# A nanobody on the helical face of a Lentimonas protein

The surface this nanobody covers belongs to an unannotated protein from an unclassified Lentimonas. One helix presents alanines and a valine, bordered by lysines and glutamates. A short loop leads into it, and a second, lysine-rich helix lies alongside. Every structure and outcome described here is predicted by a model, not measured in an experiment.

Target sequence: MCFSASADEHGHEHEDTPLAEEMSAMGKPFKMLSRTFKKTPDPAKNAEYVAWAETFLKHTKLSAQYTPALVEKLEPAEQKKMEAAYQVAIKESVKTAEQLVVALKAEDYATAKKLLADLNSQKKKGHGKFQEDED

Starting nanobody: QVQLQESGGGLVQPGGSLRLSCAASGRTISNYDASWFRQAPGKEREFVAVAFSIANATFYADSVQGRFTVSRDDAKNTVYLQMNSLKPEDTAVYYCAIPLGYRGSKPYYYWGQGTQVTVSS

This is the structural model for those sequences.
């Protein structure tokens, strides 16, 4: 899955696409959760963590409605194959995000930290596969 | 440079099964999709199946869906094609292929040498 956490590499592209908007909406909550869970999270702020995870989950689900721009450039047979790969990848991220919301509501921070690492791994793999190479 | 070596082809009766292997060397293939194609005599090479590098996703041509299963073992740098319920129309040379990039809208592949599968009574 692709994230536009800082929007720096994509500031040169047209930013009107619905998928780009969903990716932008996911970036800040994911960044805040990631920063929090690199340290010891404060349980007194747990409502914030849950809200960030729910926002992330909402926009991850909405992203499933769209096709990445790189995939749309491919010839139809390749587009069909890569769209199938995208849908499996985005569904994996939805499932992981759902588990994150549950773990945070339960204040199970060991599980939440592991799930955030899983989401980050999924983000890196999705970025490499569904985003155009810069080089 | 990558080298792809297919094995496991042979002669089998209709309804039978074969398992093809594609061992890769010279490059780790875990970050690449791994595909199977086939070419029957007098026909163009056609797509059979792909094991994507992400999310354990797979995709199949309609003609083999439900009968063939593609899988990968990245620790062994190997891709497999389990072929069940084989039919005479599955007779072809089967090729393993790794997409190394795209030229415009089309991928370009590095190809193995192929292994013959013959389904005949």
């Amino acid at each position: 899955m692709c994230f536009s956490a800082s929007a720096d590499e994509h500031g040169h592209e047209h930013e009107d696409t619905p998928l780009a908007e969903e990716m932008s909406a996911m970036g800040k909550p994911f960044k805040m959760l990631s920063r929090t869970f690199k340290k010891t999270p404060d349980p007194a702020k747990n409502a914030e963590y849950v809200a960030w995870a729910e926002t992330f989950l909402k926009h991850t689900k909405l992203s499933a409605q769209y096709t990445p721009a790189l995939v749309e450039k491919l010839e139809p047979a390749e587009q069909k194959k890569m769209e199938a790969a995208y849908q499996v990848a985005i569904k994996e991220s939805v499932k992981t995000a759902e588990q994150l919301v549950v773990a945070l509501k339960a204040e199970d921070y060991a599980t939440a930290k592991k799930l955030l690492a899983d989401l980050n791994s999924q983000k890196k793999k999705g970025h490499g596969k569904f985003q155009e190479d810069e080089d | 440079q990558v080298q792809l070596q297919e094995s496991g082809g042979g002669l089998v009766q209709p309804g039978g099964s074969l398992r093809l292997s594609c061992a890769a060397s010279g490059r780790t293939i875990s970050n690449y999709d791994a595909s199977w194609f086939r070419q029957a005599p007098g026909k163009e090479r056609e797509f059979v199946a792909v094991a994507f590098s992400i999310a354990n996703a797979t995709f199949y041509a309609d003609s083999v869906q439900g009968r063939f299963t593609v899988s990968r073992d990245d620790a062994k740098n190997t891709v497999y094609l389990q072929m069940n319920s084989l039919k005479p129309e599955d007779t072809a040379v089967y090729y393993c292929a790794i997409p190394l990039g795209y030229r415009g809208s089309k991928p370009y592949y590095y190809w193995g040498q192929g292994t013959q599968v013959t389904v005949s009574s």

Numbering is sequential along each chain, not an antibody scheme.

Initially, the binder's CDR2 residues F52, A55, A57 and F59 cover the target's main helix from K80 to E92, with framework F47 against K81. Binder I54 reaches the second helix, where binder D33 forms a salt bridge with target K129. CDR3 meets the target's loop residues L74 and E75, and nearby E78.

## CDR2 on the main helix

The variant F52->W/A55->P/S105->G is predicted to bind more tightly than the start and becomes the working design. Binder F52 rests on target K81 and A85, whereas the larger W52 covers A84 and A85. P55 keeps alanine's contacts with target V88 and A89 and trades E92 for A85. In CDR3, G105 gives up serine's packing on the target loop but retains the backbone hydrogen bond to E75. Rings plausibly suit the helix because its small alanines let them approach closely, although no single mutation can take the credit.

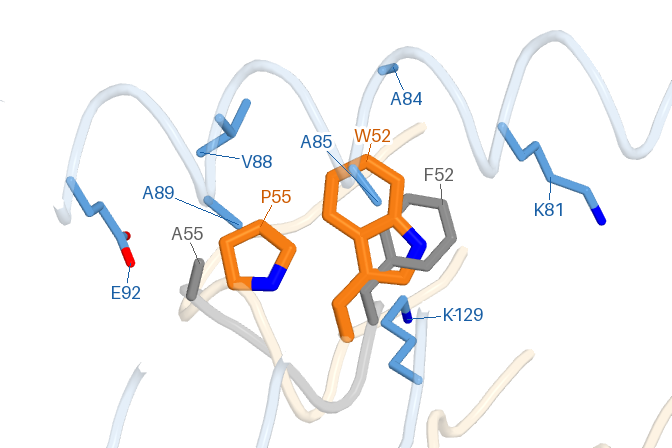
A55->P and F52->W near target A84, A85, V88 and A89, with old side chains gray, new ones orange and target residues blue. In every panel, a dashed line is a polar contact in that particular model; the description keeps to bonds found in a majority of the models.

With P55->L/P107->I, predicted affinity is far lower, and the working design stays. Binder P55 had rested on target A85, V88 and A89, and P107 on E78. The variant cannot be placed reliably, so its contacts are unknown. Both mutations add bulk and release a backbone constraint, which may disturb the loops.

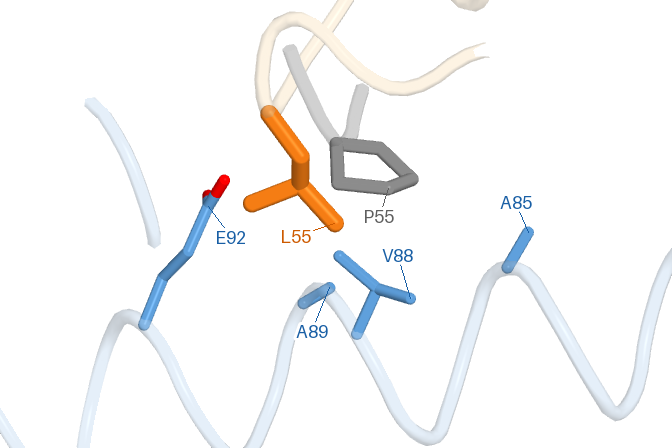
P55->L beside target A85, V88, A89 and E92, with the variant laid onto the earlier pose.

The modelled interface deteriorates with P55->A/G105->S/K106->E, which is set aside. Binder A55 touches target E92 in place of proline's nonpolar patch, while S105 regains L74. E106 still lies against target E75, but now brings negative charges together. Either that repulsion or the lost proline packing could account for the decline.

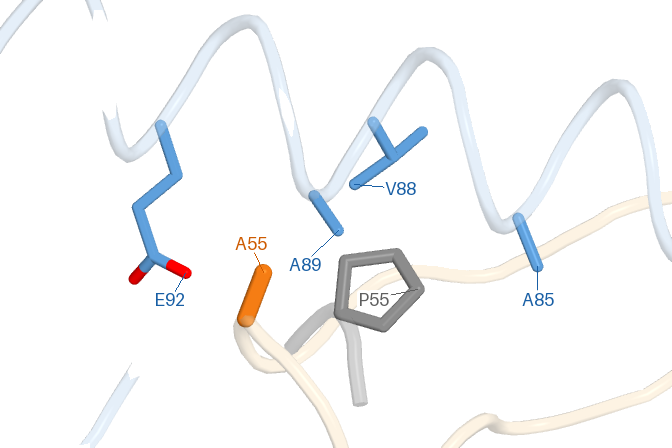
P55->A next to target A85, V88, A89 and E92.

N31->Y/P55->V/F59->D is predicted to bind more weakly and is not kept. Binder N31 had only grazed target K125, whereas P55 covered the nonpolar patch and F59 lay on K80, K81 and A84. No dependable pose emerges. Aspartate might seem a natural partner for lysines, but it cannot cover their hydrocarbon stems as a phenyl ring does, which is one possible cost among several.

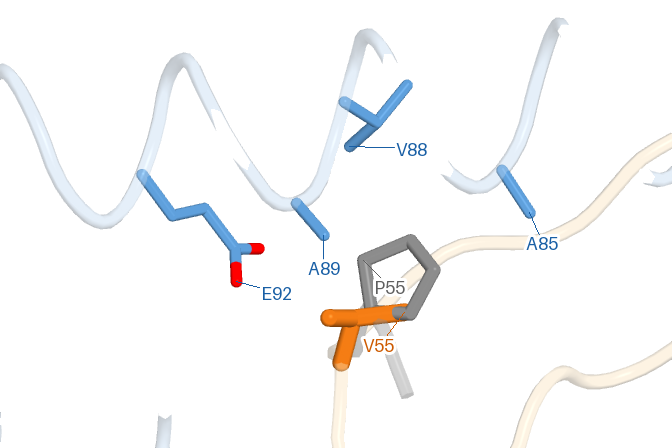
P55->V superimposed on the earlier pose, near target A85, V88, A89 and E92.

N56->D leaves predicted affinity about the same, so the binder keeps N56. Either side chain only brushes target E92. Elsewhere, binder D62 gains a salt bridge to target K80, and I54 loses its contact with Q122. Position 56 appears peripheral enough to tolerate the charge.

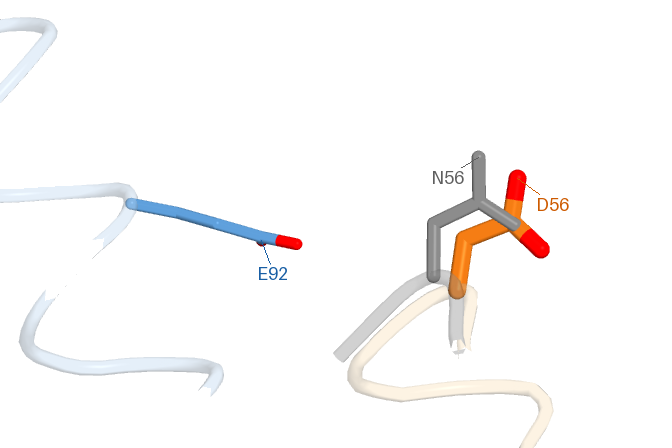
N56->D beside target E92.

## The target loop and the neighbouring helix

Predicted affinity is higher for Y102->V/K106->N, and both mutations enter the working design. Binder Y102 had leaned on target L74 and M82, while V102 has no lasting contact. K106 had simply rested against target E75, whereas N106 touches both L74 and E75 and hydrogen-bonds to the E75 backbone.

The pose also shifts: binder W52 gains target K81, D62 pairs with K80, and G105 loses its hydrogen bond to E75. A short, neutral amide suits an exposed loop backbone, so N106 may take over as the anchor, though its effect is not separated from that of V102.

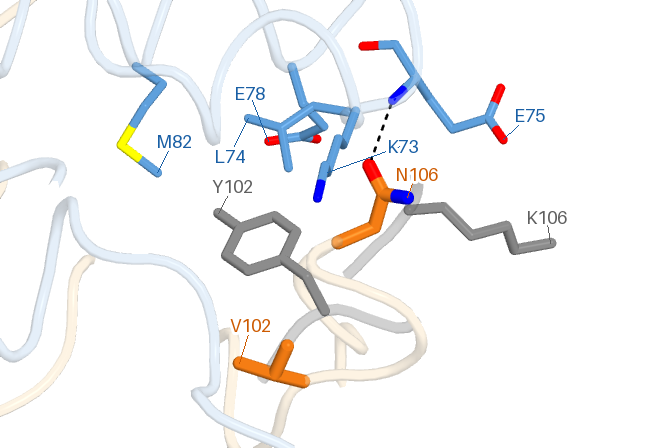
K106->N and Y102->V near target L74, E75, E78 and M82.

W52->P/I54->D/F59->D makes the modelled interface deteriorate sharply and is discarded. Binder W52 and F59 had together covered target K80, K81, A84 and A85, while I54 lay on K125 and made a backbone hydrogen bond to K129. The variant has no trustworthy placement. Replacing these large nonpolar side chains probably strips away much of the buried surface, and nearby lysines do not appear to compensate by attracting the aspartates.

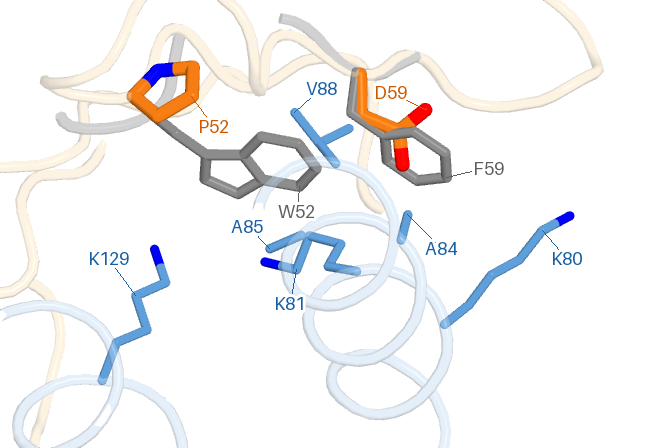
W52->P and F59->D laid onto the earlier pose, by target K80, K81, A84 and A85.

For I54->F/P55->G/N106->Q, predicted affinity is much lower, leaving the working design unchanged. In a shifted pose, binder F54 leaves target K125 and covers A85, V88, A89 and K129, while G55 merely skims V88 and E92. Q106 loses asparagine's hold on the target loop, and binder Y109 loses a hydrogen bond to E78. Glycine may loosen CDR2, and glutamine may be too long to position its amide as asparagine does.

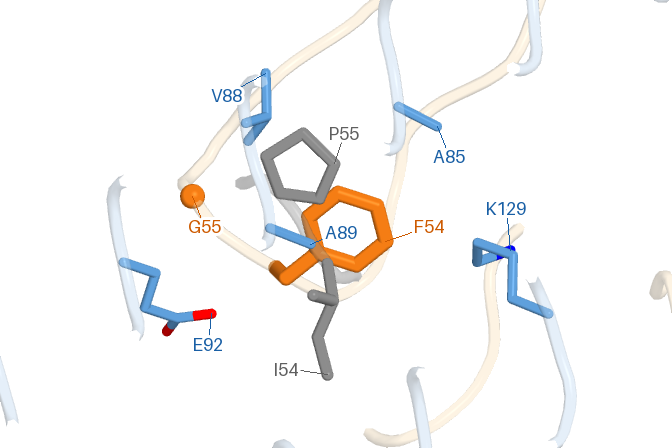
I54->F and P55->G near target A85, V88, A89 and K129, with the old binder laid onto the new pose.

## Between the helices

I54->Y is predicted to bind more tightly and is carried forward. Like isoleucine, binder Y54 contacts target K125 and makes the backbone hydrogen bond to K129, but it also reaches A89. Neighbouring P55 gains contact with target K129. Here the improvement belongs to a single mutation. The likely reason is that the longer aromatic side chain spans both helices, with a hydroxyl compatible with their polar surroundings.

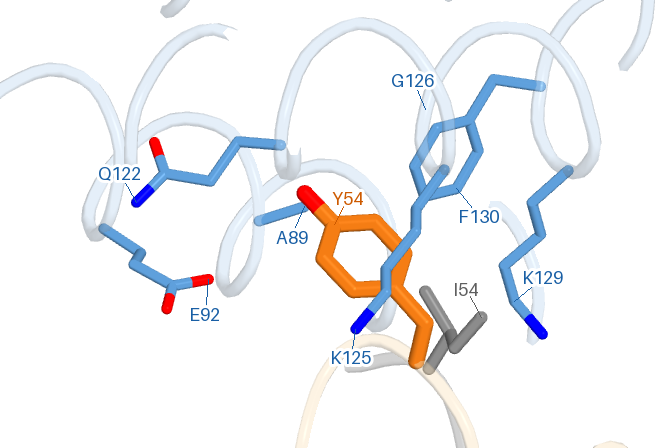
I54->Y among target A89, E92, Q122, K125 and K129.

## Around the rim and across the centre

With V50->P/N106->D, the modelled interface deteriorates greatly, and neither mutation is retained. The binder adopts a different pose, in which position 50 grazes target A51 instead of K81. D106 has none of asparagine's steady contacts with L74 and E75. Aspartate lacks the amide's hydrogen-bond donor and could be repelled by target E75, while proline may distort the strand leading into CDR2.

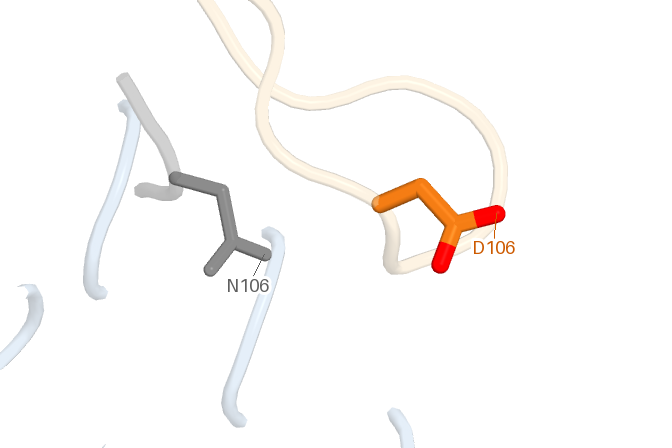
N106->D with the old binder laid onto the new pose and no target residue near enough to draw.

Predicted affinity is essentially unchanged by A57->G/G101->L, which is not adopted. G57 loses alanine's contact with target V88, but binder W52 picks up V88 while releasing K81, perhaps compensating. Neither glycine nor leucine at binder position 101 engages the target consistently.

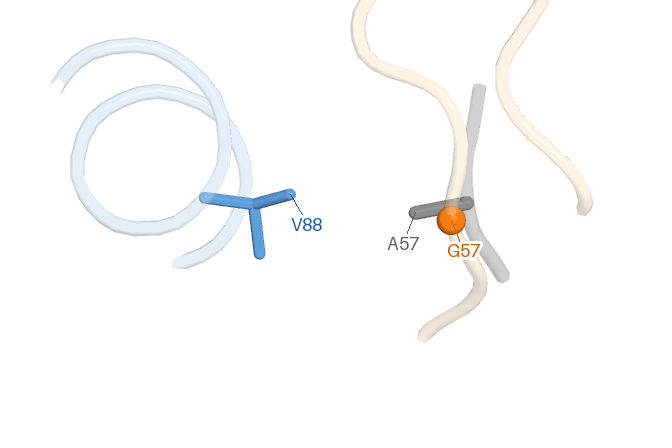
A57->G beside target V88.

Y54->I/P55->G is predicted to bind far more weakly, so the working design stands. The original pair covers target A85, V88, A89, K125 and K129, and the variant finds no convincing pose. Isoleucine at 54 supported a defined interface in earlier designs, which casts suspicion on the flexible glycine, although losing tyrosine presumably adds to the cost.

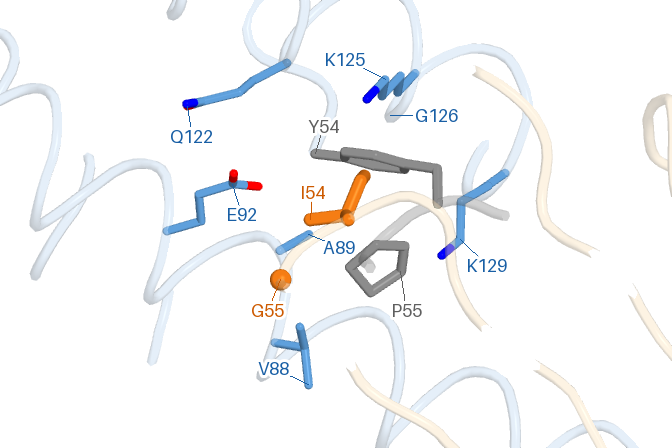
Y54->I and P55->G near target V88, A89, K125 and K129.

The modelled interface holds about level with Y108->D, and the binder keeps Y108. Neither residue makes a persistent target contact, which probably explains why so large a chemical change matters so little.

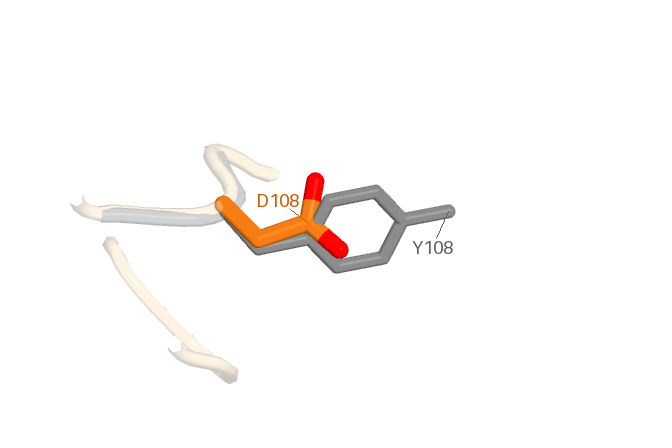
Y108->D, with no target residue close enough to show.

V50->Y/P55->A/N106->I has much lower predicted affinity and is dropped. Without a reliable pose, only the old contacts offer clues. Binder V50 scarcely reached target K81, and tyrosine may crowd that position. Alanine removes the ring that touched both helices, and isoleucine cannot supply asparagine's side-chain hydrogen bond to the target E75 backbone.

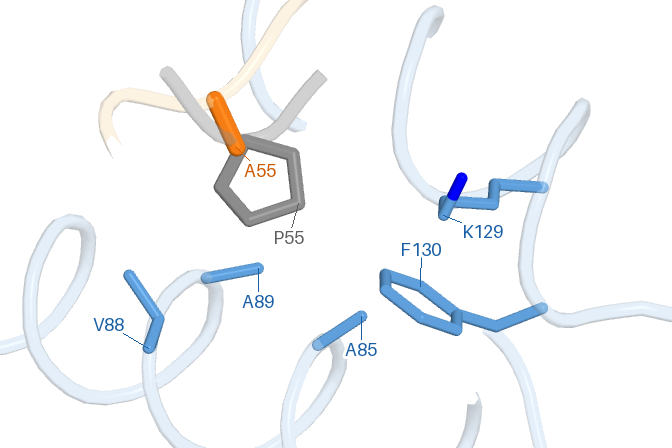
P55->A laid onto the earlier pose, near target A85, V88, A89 and K129.

P55->T alone is predicted to bind far more weakly and is not kept. Binder P55 had fitted against target A85, V88, A89 and K129, whereas the threonine variant cannot be positioned with confidence. Since the two residues are similar in size, the result suggests that proline's ring shape and restricted backbone matter more than its volume. That reading also fits the losses in variants carrying leucine, valine, alanine or glycine here.

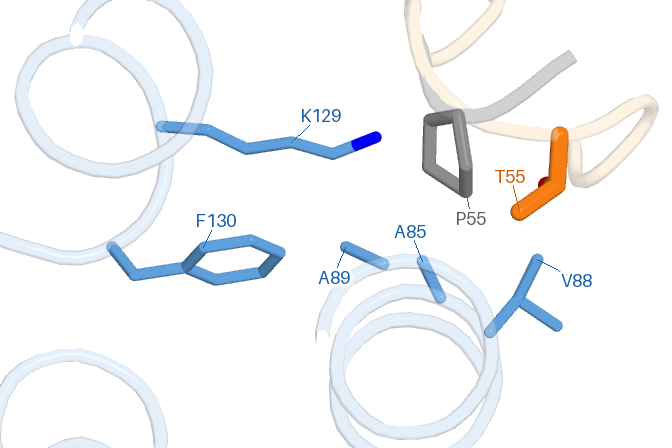
P55->T beside target A85, V88, A89, K129 and F130.

## The whole interface

The best design carries F52->W/I54->Y/A55->P/Y102->V/S105->G/K106->N. Its predicted affinity is far higher than that of the start, and its interface is modelled with confidence.

Final nanobody: QVQLQESGGGLVQPGGSLRLSCAASGRTISNYDASWFRQAPGKEREFVAVAWSYPNATFYADSVQGRFTVSRDDAKNTVYLQMNSLKPEDTAVYYCAIPLGVRGGNPYYYWGQGTQVTVSS

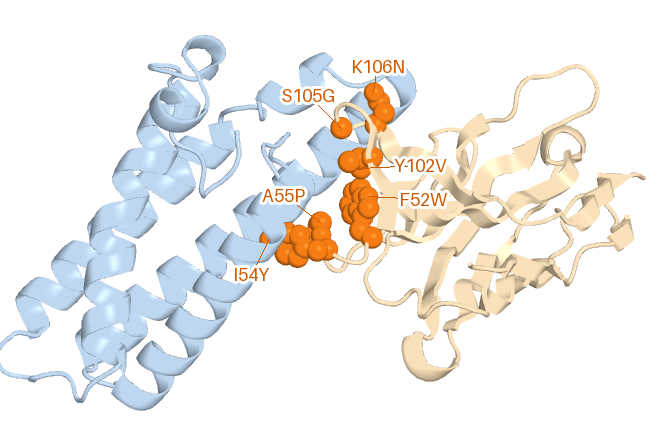
The final complex, with the target pale blue, the binder pale orange and side chains that differ from the start as orange spheres.

The predictions favor a CDR2 rich in rings. Binder W52 and F59, assisted by F47, cover the alanines and lysines of the target's main helix. P55 sits on its small nonpolar residues, and Y54 bridges to the second helix. Proline at 55 and tyrosine at 54 have the most direct support, because single mutations test them.

Around this core, the favored design uses polar side chains: binder N106 bonds to the target E75 backbone, Y109 bonds to E78 and K81, and D33 pairs with K129. Binder positions 56, 57, 101 and 108 tolerate the changes tried without benefiting from them.

Above all, the predictions argue against replacing binder P55. Less directly, since these mutations come in combinations, they disfavor aspartate at 54 or 59, proline at 50 or 52, and an acidic residue at 106 facing target E75.